Interviewer: The target is a type VII secretion target protein from Micromonosporaceae: MTLKAAIDALHTDATTWDETSGVLSRAAEEANALTLTEGQLSWASRPTGLLDTYAEIQAKVGALLAQGAQTHAELARTLDQVATAYERDDEQAAARLGGVWDVRD

The starting minibinder is: ESALARLARRLRRTSGSDGSAKVVAFAEVFLLANKKIRKFLDEFGDDDDDDDDKKKFEKFIEKLAKIFKKAVDGDDDDDEKILKELRKLLNQ

Predicted complex (target, then binder):
């Protein structure tokens, strides 16, 4: 694998993680919007405790999706920083050598 | 197409996220539960005198509440069993 191919792979991975972060954020918004109320379910839900457990599950799902979005965004930023550092080092090496890497293998 | 469905496809491509796959599975099942509850509620808005439909809904709600309580009270080791129970109930 060439250095340019490794840099490109890091940027591609970063883009994938960042896009997944966006989808996780939107999924968290969808989950948080799915609220059920006692007015809708009071005759069916009161003896079971469904509204309480539903709200707890909703909060758990929403929080986990939001935490996942944050983790994915943080990883995407880290991958971009690594790729940018390699890209900068490569540009400096290319400037010293006339901009051509010797591909022997 | 829901954000959750898009997320499931993206996670299949990024194989290093076993914890993320579990979160998506719970979120998908939660969305299905919400859809089924709302479908029942819409049906009651149109046909309000059917005692058999009310009993079916109450039985469904009772089963769902028990499984959700396991998910709230349980630890991570029970998650796959809980997901199987939820999918079985929601696909009936």
């Amino acid at each position: 694998m060439t250095l340019k191919a490794a840099i490109d792979a890091l940027h591609t991975d970063a883009t994938t993680w960042d896009e997944t972060s966006g989808v996780l954020s939107r999924a968290a918004e969808e989950a948080n919007a799915l609220t059920l109320t006692e007015g809708q379910l009071s005759w069916a839900s009161r003896p079971t405790g469904l509204l309480d457990t539903y709200a707890e599950i909703q909060a758990k799902v929403g929080a986990l999706l939001a935490q996942g979005a944050q983790t994915h965004a943080e990883l995407a930023r880290t991958l971009d920083q690594v790729a940018t550092a390699y890209e900068r080092d490569d540009e400096q090496a290319a400037a010293r050598l006339g901009g051509v890497w010797d591909v022997r293998d | 197409e829901s954000a959750l469905a898009r997320l499931a496809r993206r996670l299949r491509r990024t194989s290093g996220s076993d914890g993320s796959a579990k979160v998506v599975a719970f979120a998908e099942v939660f969305l299905l539960a919400n859809k089924k509850i709302r479908k029942f509620l819409d049906e009651f808005g149109d046909d309000d005198d059917d005692d058999d439909d009310k009993k079916k809904f109450e039985k469904f709600i009772e089963k769902l509440a028990k499984i959700f309580k396991k998910a709230v009270d349980g630890d991570d080791d029970d998650d796959e069993k809980i997901l199987k129970e939820l999918r079985k109930l929601l696909n009936q």

Designer: Every structure and binding outcome here is computed, not measured.

Interviewer: Were the binder to carry tyrosine in place of Phe30 and glutamate in place of Ile37, how would it fare?

Designer: Likely far worse than the starting design, our reference until something beats it. Phe30 lies against target Leu34, Tyr54, Ile57 and Gln58, and Ile37 against target Leu36 and Leu41. The variant cannot be placed reliably, perhaps because burying a hydroxyl or charge there is costly.

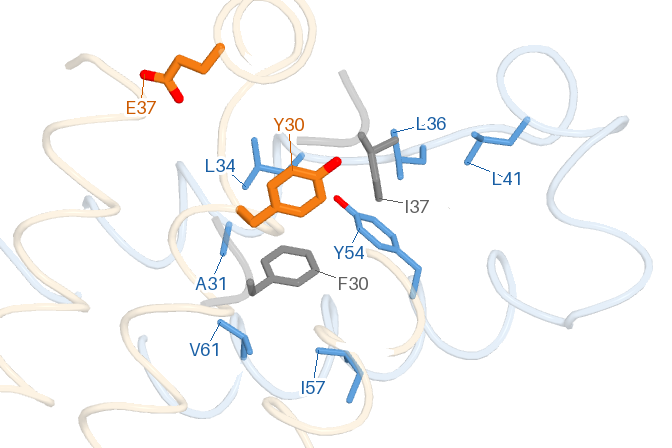
Tyrosine in place of Phe30 and glutamate in place of Ile37 on the earlier pose, old side chains gray and new orange, with target residues including Leu34 and Leu41 blue. In every panel, a dashed line is a polar contact in that particular model; the description keeps to bonds found in a majority of the models.

Interviewer: How does affinity change with alanine in place of Leu7, threonine in place of Ser20 and proline in place of Lys35?

Designer: Predicted affinity falls sharply, with no dependable pose. Alanine may lose Leu7's grip on target Val23 and Leu24, and proline may disrupt the binder's second helix.

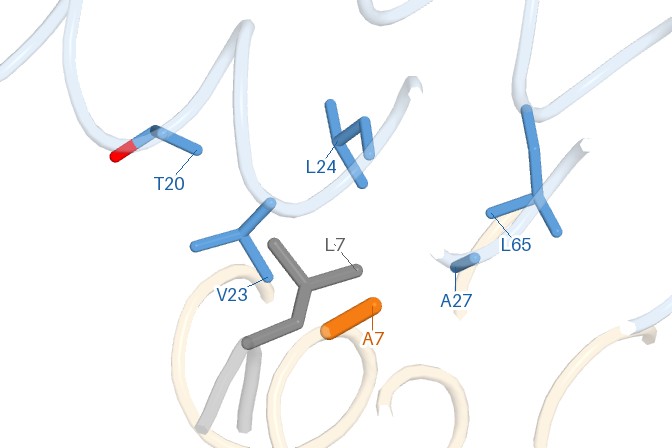
Alanine in place of Leu7, with target Val23 and Leu24.

Interviewer: Is methionine in place of Arg10, with isoleucine in place of the binder's Val23, neutral?

Designer: Yes, predicted about neutral, so neither is kept. Methionine trades a hydrogen bond to target Thr20 for packing on target Thr20 and Val23. Isoleucine, like valine, meets target Leu64 and Leu65.

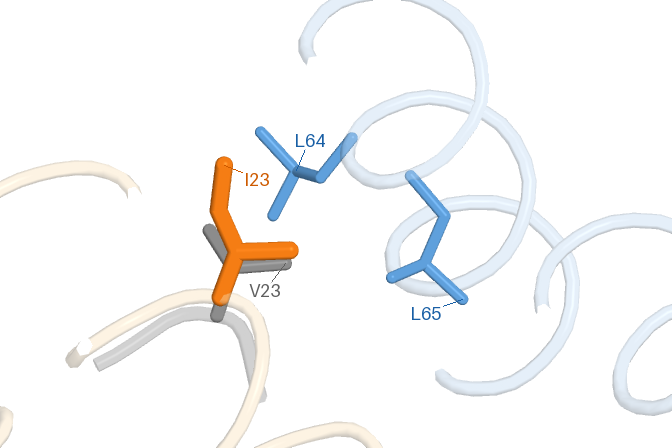
Isoleucine in place of binder Val23, with target Leu64 and Leu65.

Interviewer: How would the binder fare with isoleucine in place of Arg10, phenylalanine in place of Ser20 and asparagine in place of Ala25?

Designer: Likely better, and this becomes the reference. Ser20 only grazes target His72, whereas Phe20 rests on target Leu24 and His72. Ile10 gives up the hydrogen bond to target Thr20, and Asn25 makes no lasting contact. Burying the ring plausibly helps, though no mutation is isolated.

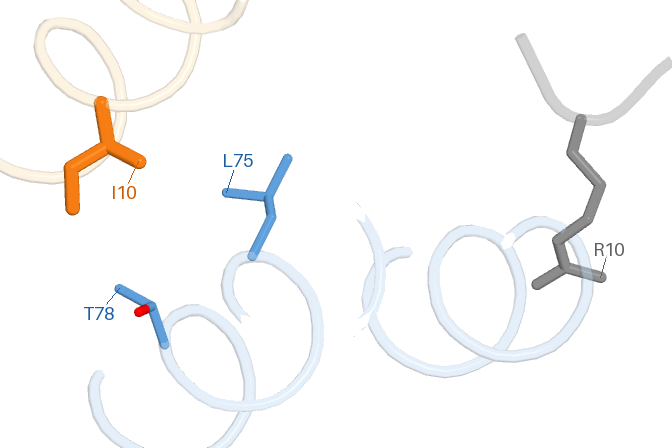
Isoleucine in place of Arg10, the old binder laid onto the new pose, with target Leu75 and Thr78.

Interviewer: What happens to affinity with serine in place of Phe20, isoleucine in place of Val23 and histidine in place of Asn34?

Designer: Predicted affinity holds steady, and the reference stays. Ser20 hydrogen-bonds to target His72, possibly offsetting the lost ring. His34 keeps the hydrogen bond to target Tyr54 but loses that to the backbone of target Leu34.

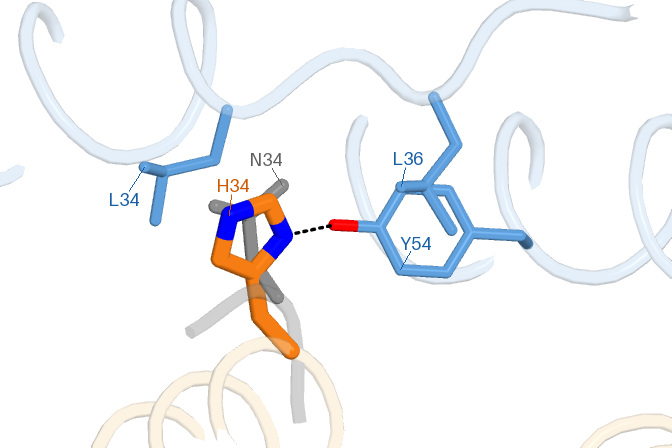
Histidine in place of Asn34, with target Leu34 and Tyr54.

Interviewer: Is tyrosine in place of both Ala3 and Phe30 neutral?

Designer: No, it is predicted to be very detrimental, leaving no trustworthy pose. Ala3 has no steady contact in this reference, so suspicion falls on Tyr30, whose hydroxyl may not fit phenylalanine's largely nonpolar site.

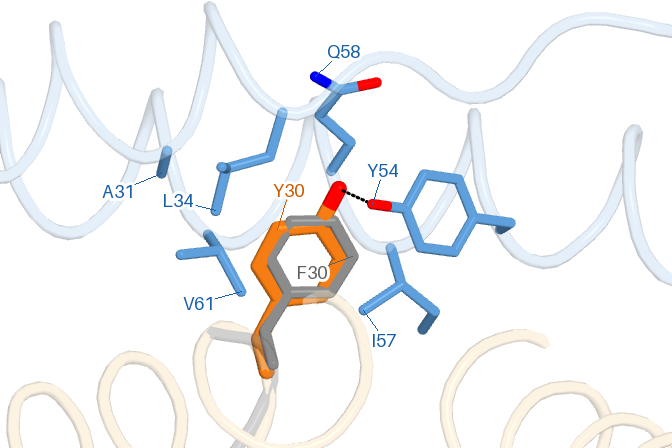
Tyrosine in place of Phe30, with target Leu34, Tyr54 and Ile57.

Interviewer: How would valine in place of Leu11 and glycine in place of Phe68 fare?

Designer: Likely on par with the reference, which stays. Position 11 has no steady contact either way. Phe68 covers target Leu50, Thr53, Tyr54 and Ile57, while glycine only brushes that patch. Binder Phe30 gains target Ala31, but the contacts don't explain this tolerance.

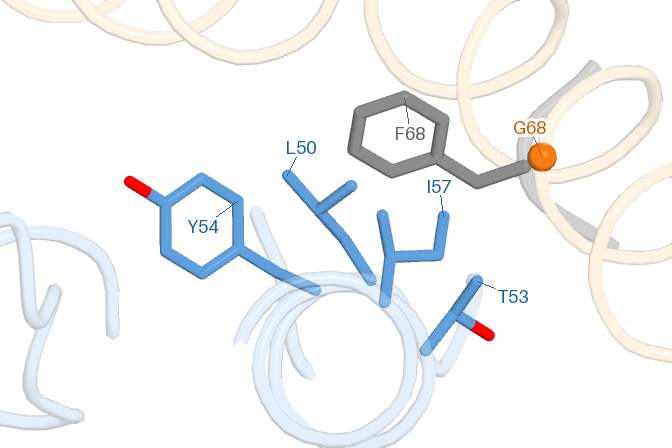
Glycine in place of Phe68, with target Leu50, Thr53, Tyr54 and Ile57.

Interviewer: Describe the effect of isoleucine in place of Ala27, leucine in place of Phe30 and valine in place of Ala65.

Designer: Predicted affinity falls. Ile27 presses on target Val61, Val65 adds target Thr48, and Leu30 gains target Ala31 and Val61 but loses Ile57. Binder Leu64 also leaves target Leu50. The new contacts may not make up for the flat aromatic ring.

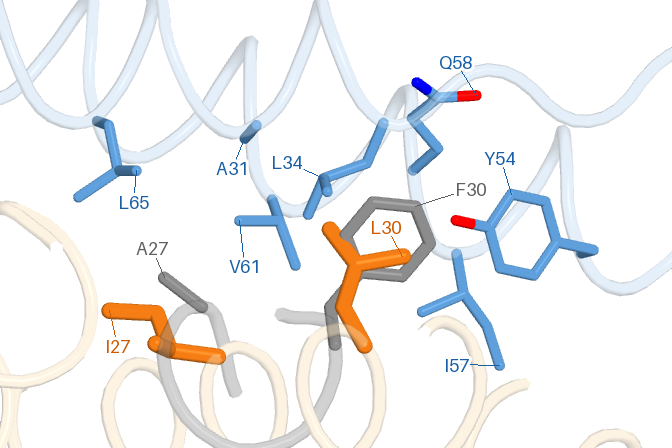
Leucine in place of Phe30 and isoleucine in place of Ala27, with target Tyr54, Ile57 and Val61.

Interviewer: Is it neutral to put glutamate in place of Val23, tyrosine in place of Leu41 and isoleucine in place of Phe68?

Designer: No, modelled binding is far worse, and the pose is uncertain. Glutamate would bring charge against target Leu64 and Leu65, and tyrosine might crowd the target's own Leu41.

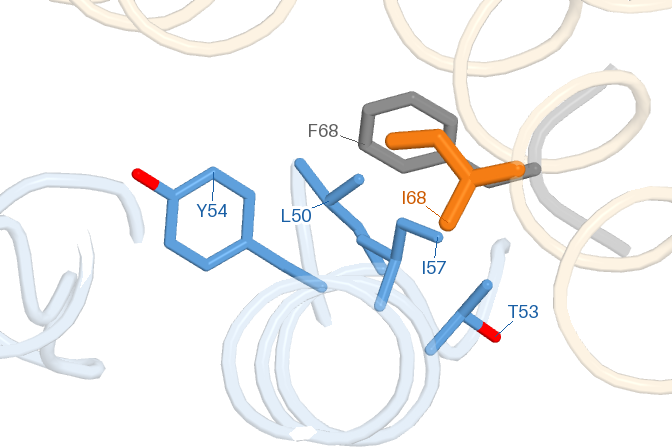
Isoleucine in place of Phe68, with target Leu50, Tyr54 and Ile57.

Interviewer: Were the binder to carry asparagine in place of Phe30 and tyrosine in place of Phe44, how would it fare?

Designer: Likely far worse, with no convincing placement. Small, polar asparagine probably cannot fill Phe30's site, although altering the ring that meets target Trp43 could contribute.

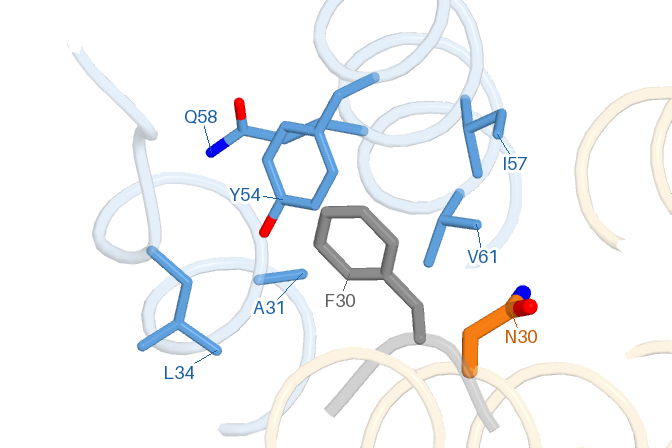
Asparagine in place of Phe30, with target Leu34, Tyr54 and Ile57.

Interviewer: How does affinity respond to glutamate in place of Ser2, serine in place of Val23 and lysine in place of Ala65?

Designer: Predicted affinity falls. Glu2 stays off the interface, Ser23 scarcely reaches target Leu64 and Leu65, and Lys65 meets target Gly49 instead of Leu50. Poorer nonpolar cover of those leucines is a plausible cause.

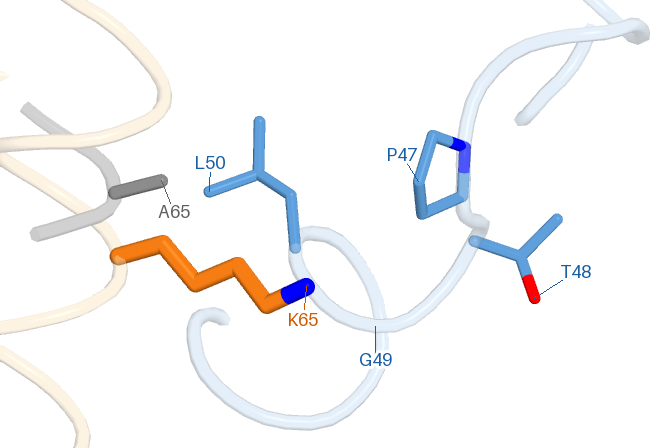
Lysine in place of Ala65, with target Gly49 and Leu50.

Interviewer: Are tryptophan in place of Ala3, glutamine in place of Phe30 and methionine in place of Asn34 neutral together?

Designer: No, they are predicted to be very harmful, and no reliable complex emerges. Glutamine puts an amide in a greasy site, and methionine cannot reproduce Asn34's hydrogen bonds to target Leu34 and Tyr54. Either could matter, as could tryptophan's bulk.

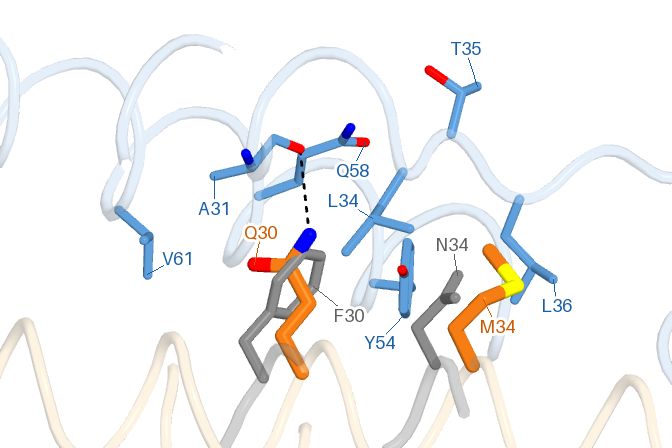
Glutamine in place of Phe30 and methionine in place of Asn34, with target Leu34 and Tyr54.

Interviewer: How would glutamate in place of Gly19, histidine in place of Phe30 and leucine in place of Phe68 fare?

Designer: Likely worse than the reference. Glu19 makes no lasting contact. His30 hydrogen-bonds to target Tyr54 but loses Ile57, and Leu68 retains only target Tyr54. Histidine's ring may be a partial substitute for phenylalanine's.

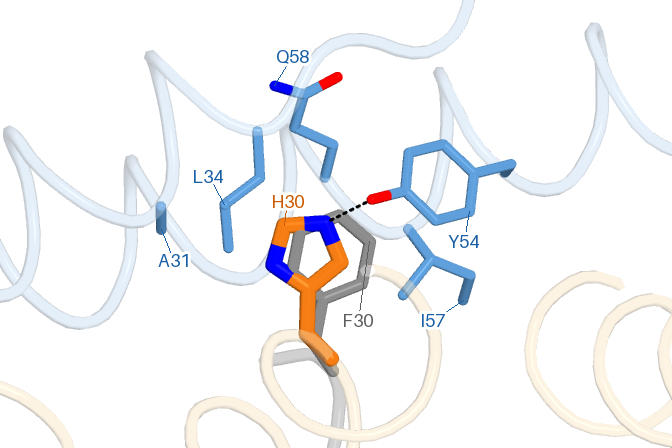
Histidine in place of Phe30, with target Tyr54 and Ile57.

Interviewer: Describe the change from valine in place of Leu64 and leucine in place of Val72.

Designer: Predicted affinity falls, and the pose shifts. Val64 loses target Leu50, while Leu72 meets target Lys60 instead of Glu56 and Ile57. Binder Ala65 and Phe68 lose target Leu50 and Tyr54 respectively, suggesting that the third helix sits less snugly.

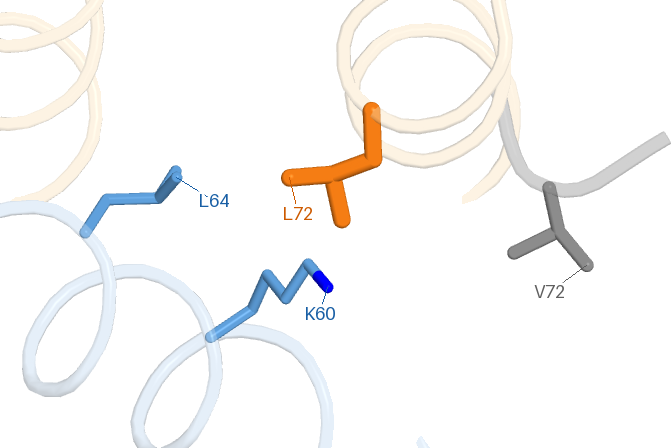
Leucine in place of Val72, the old binder laid onto the new pose, with target Lys60 and Leu64.

Interviewer: Is leucine in place of Arg6, with isoleucine in place of Val23, neutral?

Designer: No, it is predicted to be beneficial and becomes the reference. Arg6 has no steady partner, but Leu6 settles on target Val23. Ile23 keeps target Leu64 and Leu65, while binder Phe20 and Phe30 gain target Thr20 and Ala31 respectively. Earlier rounds containing Ile23 come out level, which points toward Leu6's nonpolar contact without isolating it.

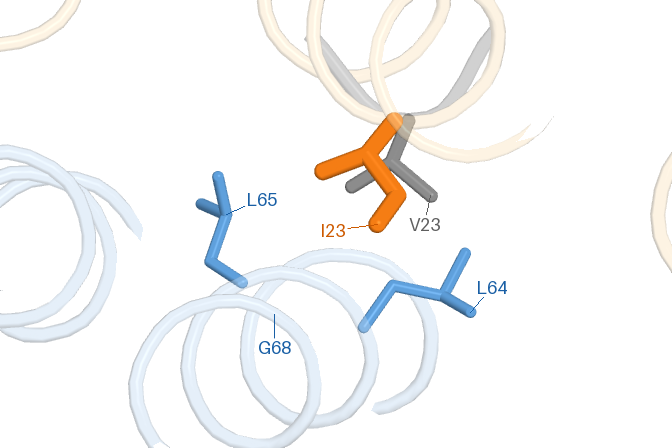
Isoleucine in place of binder Val23, with target Leu64, Leu65 and Gly68.

Interviewer: How would the binder fare with glutamate in place of Ala3, valine in place of Leu4 and aspartate in place of Phe30?

Designer: Likely far worse, with no credible pose. Aspartate would bury a charge in Phe30's site. Glu3 might also repel target Glu30, and valine might fit target Ala27 less well than Leu4 does.

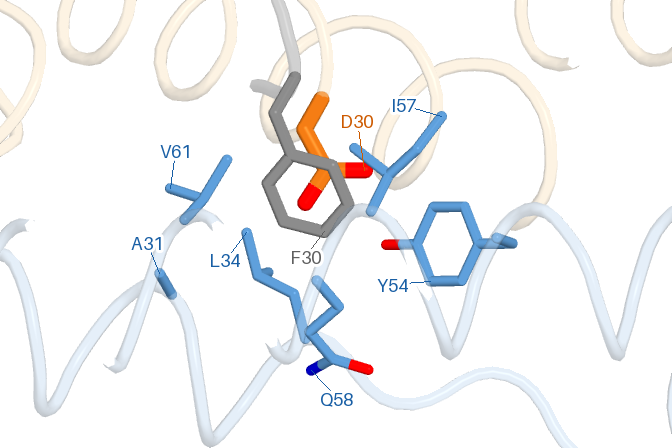
Aspartate in place of Phe30, with target Leu34, Ile57 and Val61.

Interviewer: What do arginine in place of Ala3 and glutamine in place of Leu7 do to affinity?

Designer: Predicted affinity falls steeply. Position 3 loses target Arg26, Ala27 and Glu30. Gln7 leaves target Val23 and Leu24, merely skimming target Leu10, and binder Leu6 loses its contact too. The first helix seems to need a nonpolar face.

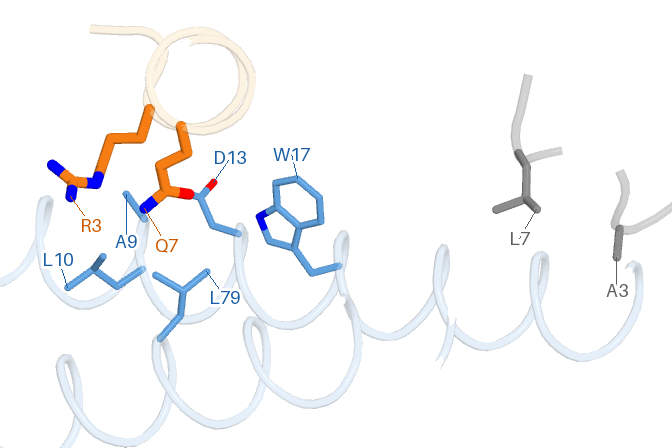
Arginine in place of Ala3 and glutamine in place of Leu7, the old binder laid onto the new pose, with target Leu10, Asp13 and Trp17.

Interviewer: Is alanine in place of Ile61, with lysine in place of Glu62, neutral?

Designer: No, computed binding improves, making this the reference. Ala61 keeps target Leu50 and adds Thr48, Lys62 lies against target Thr48 where glutamate hardly reaches, and binder Phe68 picks up target Leu50. A smaller side chain may let the helix sit closer, or lysine may suit this acidic target. The round cannot separate them.

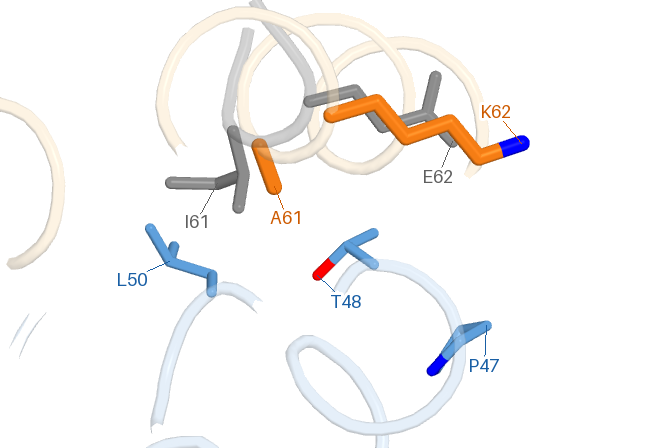
Alanine in place of Ile61 and lysine in place of Glu62, with target Pro47, Thr48 and Leu50.

Interviewer: How would alanine in place of Leu7 and histidine in place of Phe26 fare?

Designer: Likely far worse than the reference. Ala7 only grazes target Val23 and Leu24, binder Phe20 loses target Leu24, and Asn34 loses its hydrogen bond to target Leu34. His26 gains target Lys60 and Leu64. Every round replacing Leu7 fares badly, suggesting its nonpolar bulk matters, though it never changes alone.

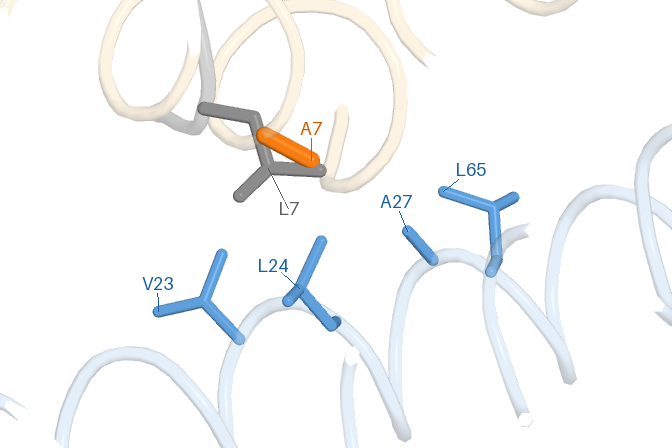
Alanine in place of Leu7, with target Val23, Leu24 and Ala27.

Interviewer: Which design is best overall?

Designer: The one with leucine in place of Arg6, isoleucine in place of Arg10 and Val23, phenylalanine in place of Ser20, asparagine in place of Ala25, alanine in place of Ile61 and lysine in place of Glu62. It is predicted to bind far better than the start: ESALALLARILRRTSGSDGFAKIVNFAEVFLLANKKIRKFLDEFGDDDDDDDDKKKFEKFAKKLAKIFKKAVDGDDDDDEKILKELRKLLNQ

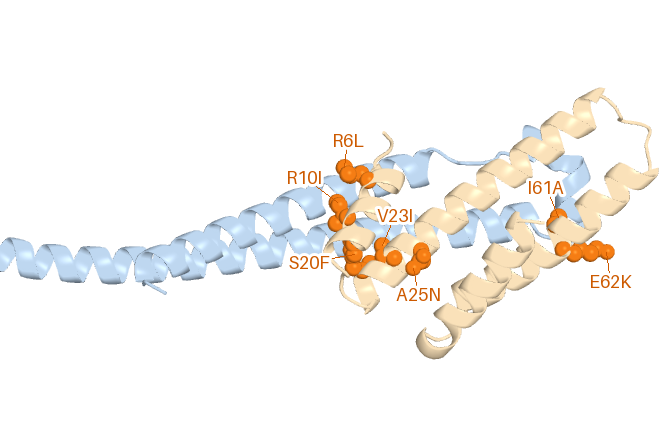
The final complex, target pale blue and binder pale orange, with side chains that differ from the start as orange spheres.

Interviewer: What does this target want from a binder?

Designer: The predictions favor a broad nonpolar face centered on Phe30, against target Leu34, Tyr54, Ile57 and Val61, with Asn34 hydrogen-bonding alongside. They favor leucines at binder positions 6 and 7 and phenylalanine at 20 around target Val23 and Leu24, and valine or isoleucine at 23 against target Leu64 and Leu65. The best design also keeps Ile37, Leu41 and Phe44 along the target's Leu36 to Trp43 stretch, Ala61, Leu64 and Ala65 over target Leu50, Lys62 at target Thr48, and Val72 at target Ile57. Binder Phe68 appears more dispensable than its contacts suggest.

Because mutations come in groups, these are inferences, but the predictions argue against replacing Phe30, shrinking Leu7 or making it polar, and putting polar or charged side chains at binder positions 23, 37 and 65.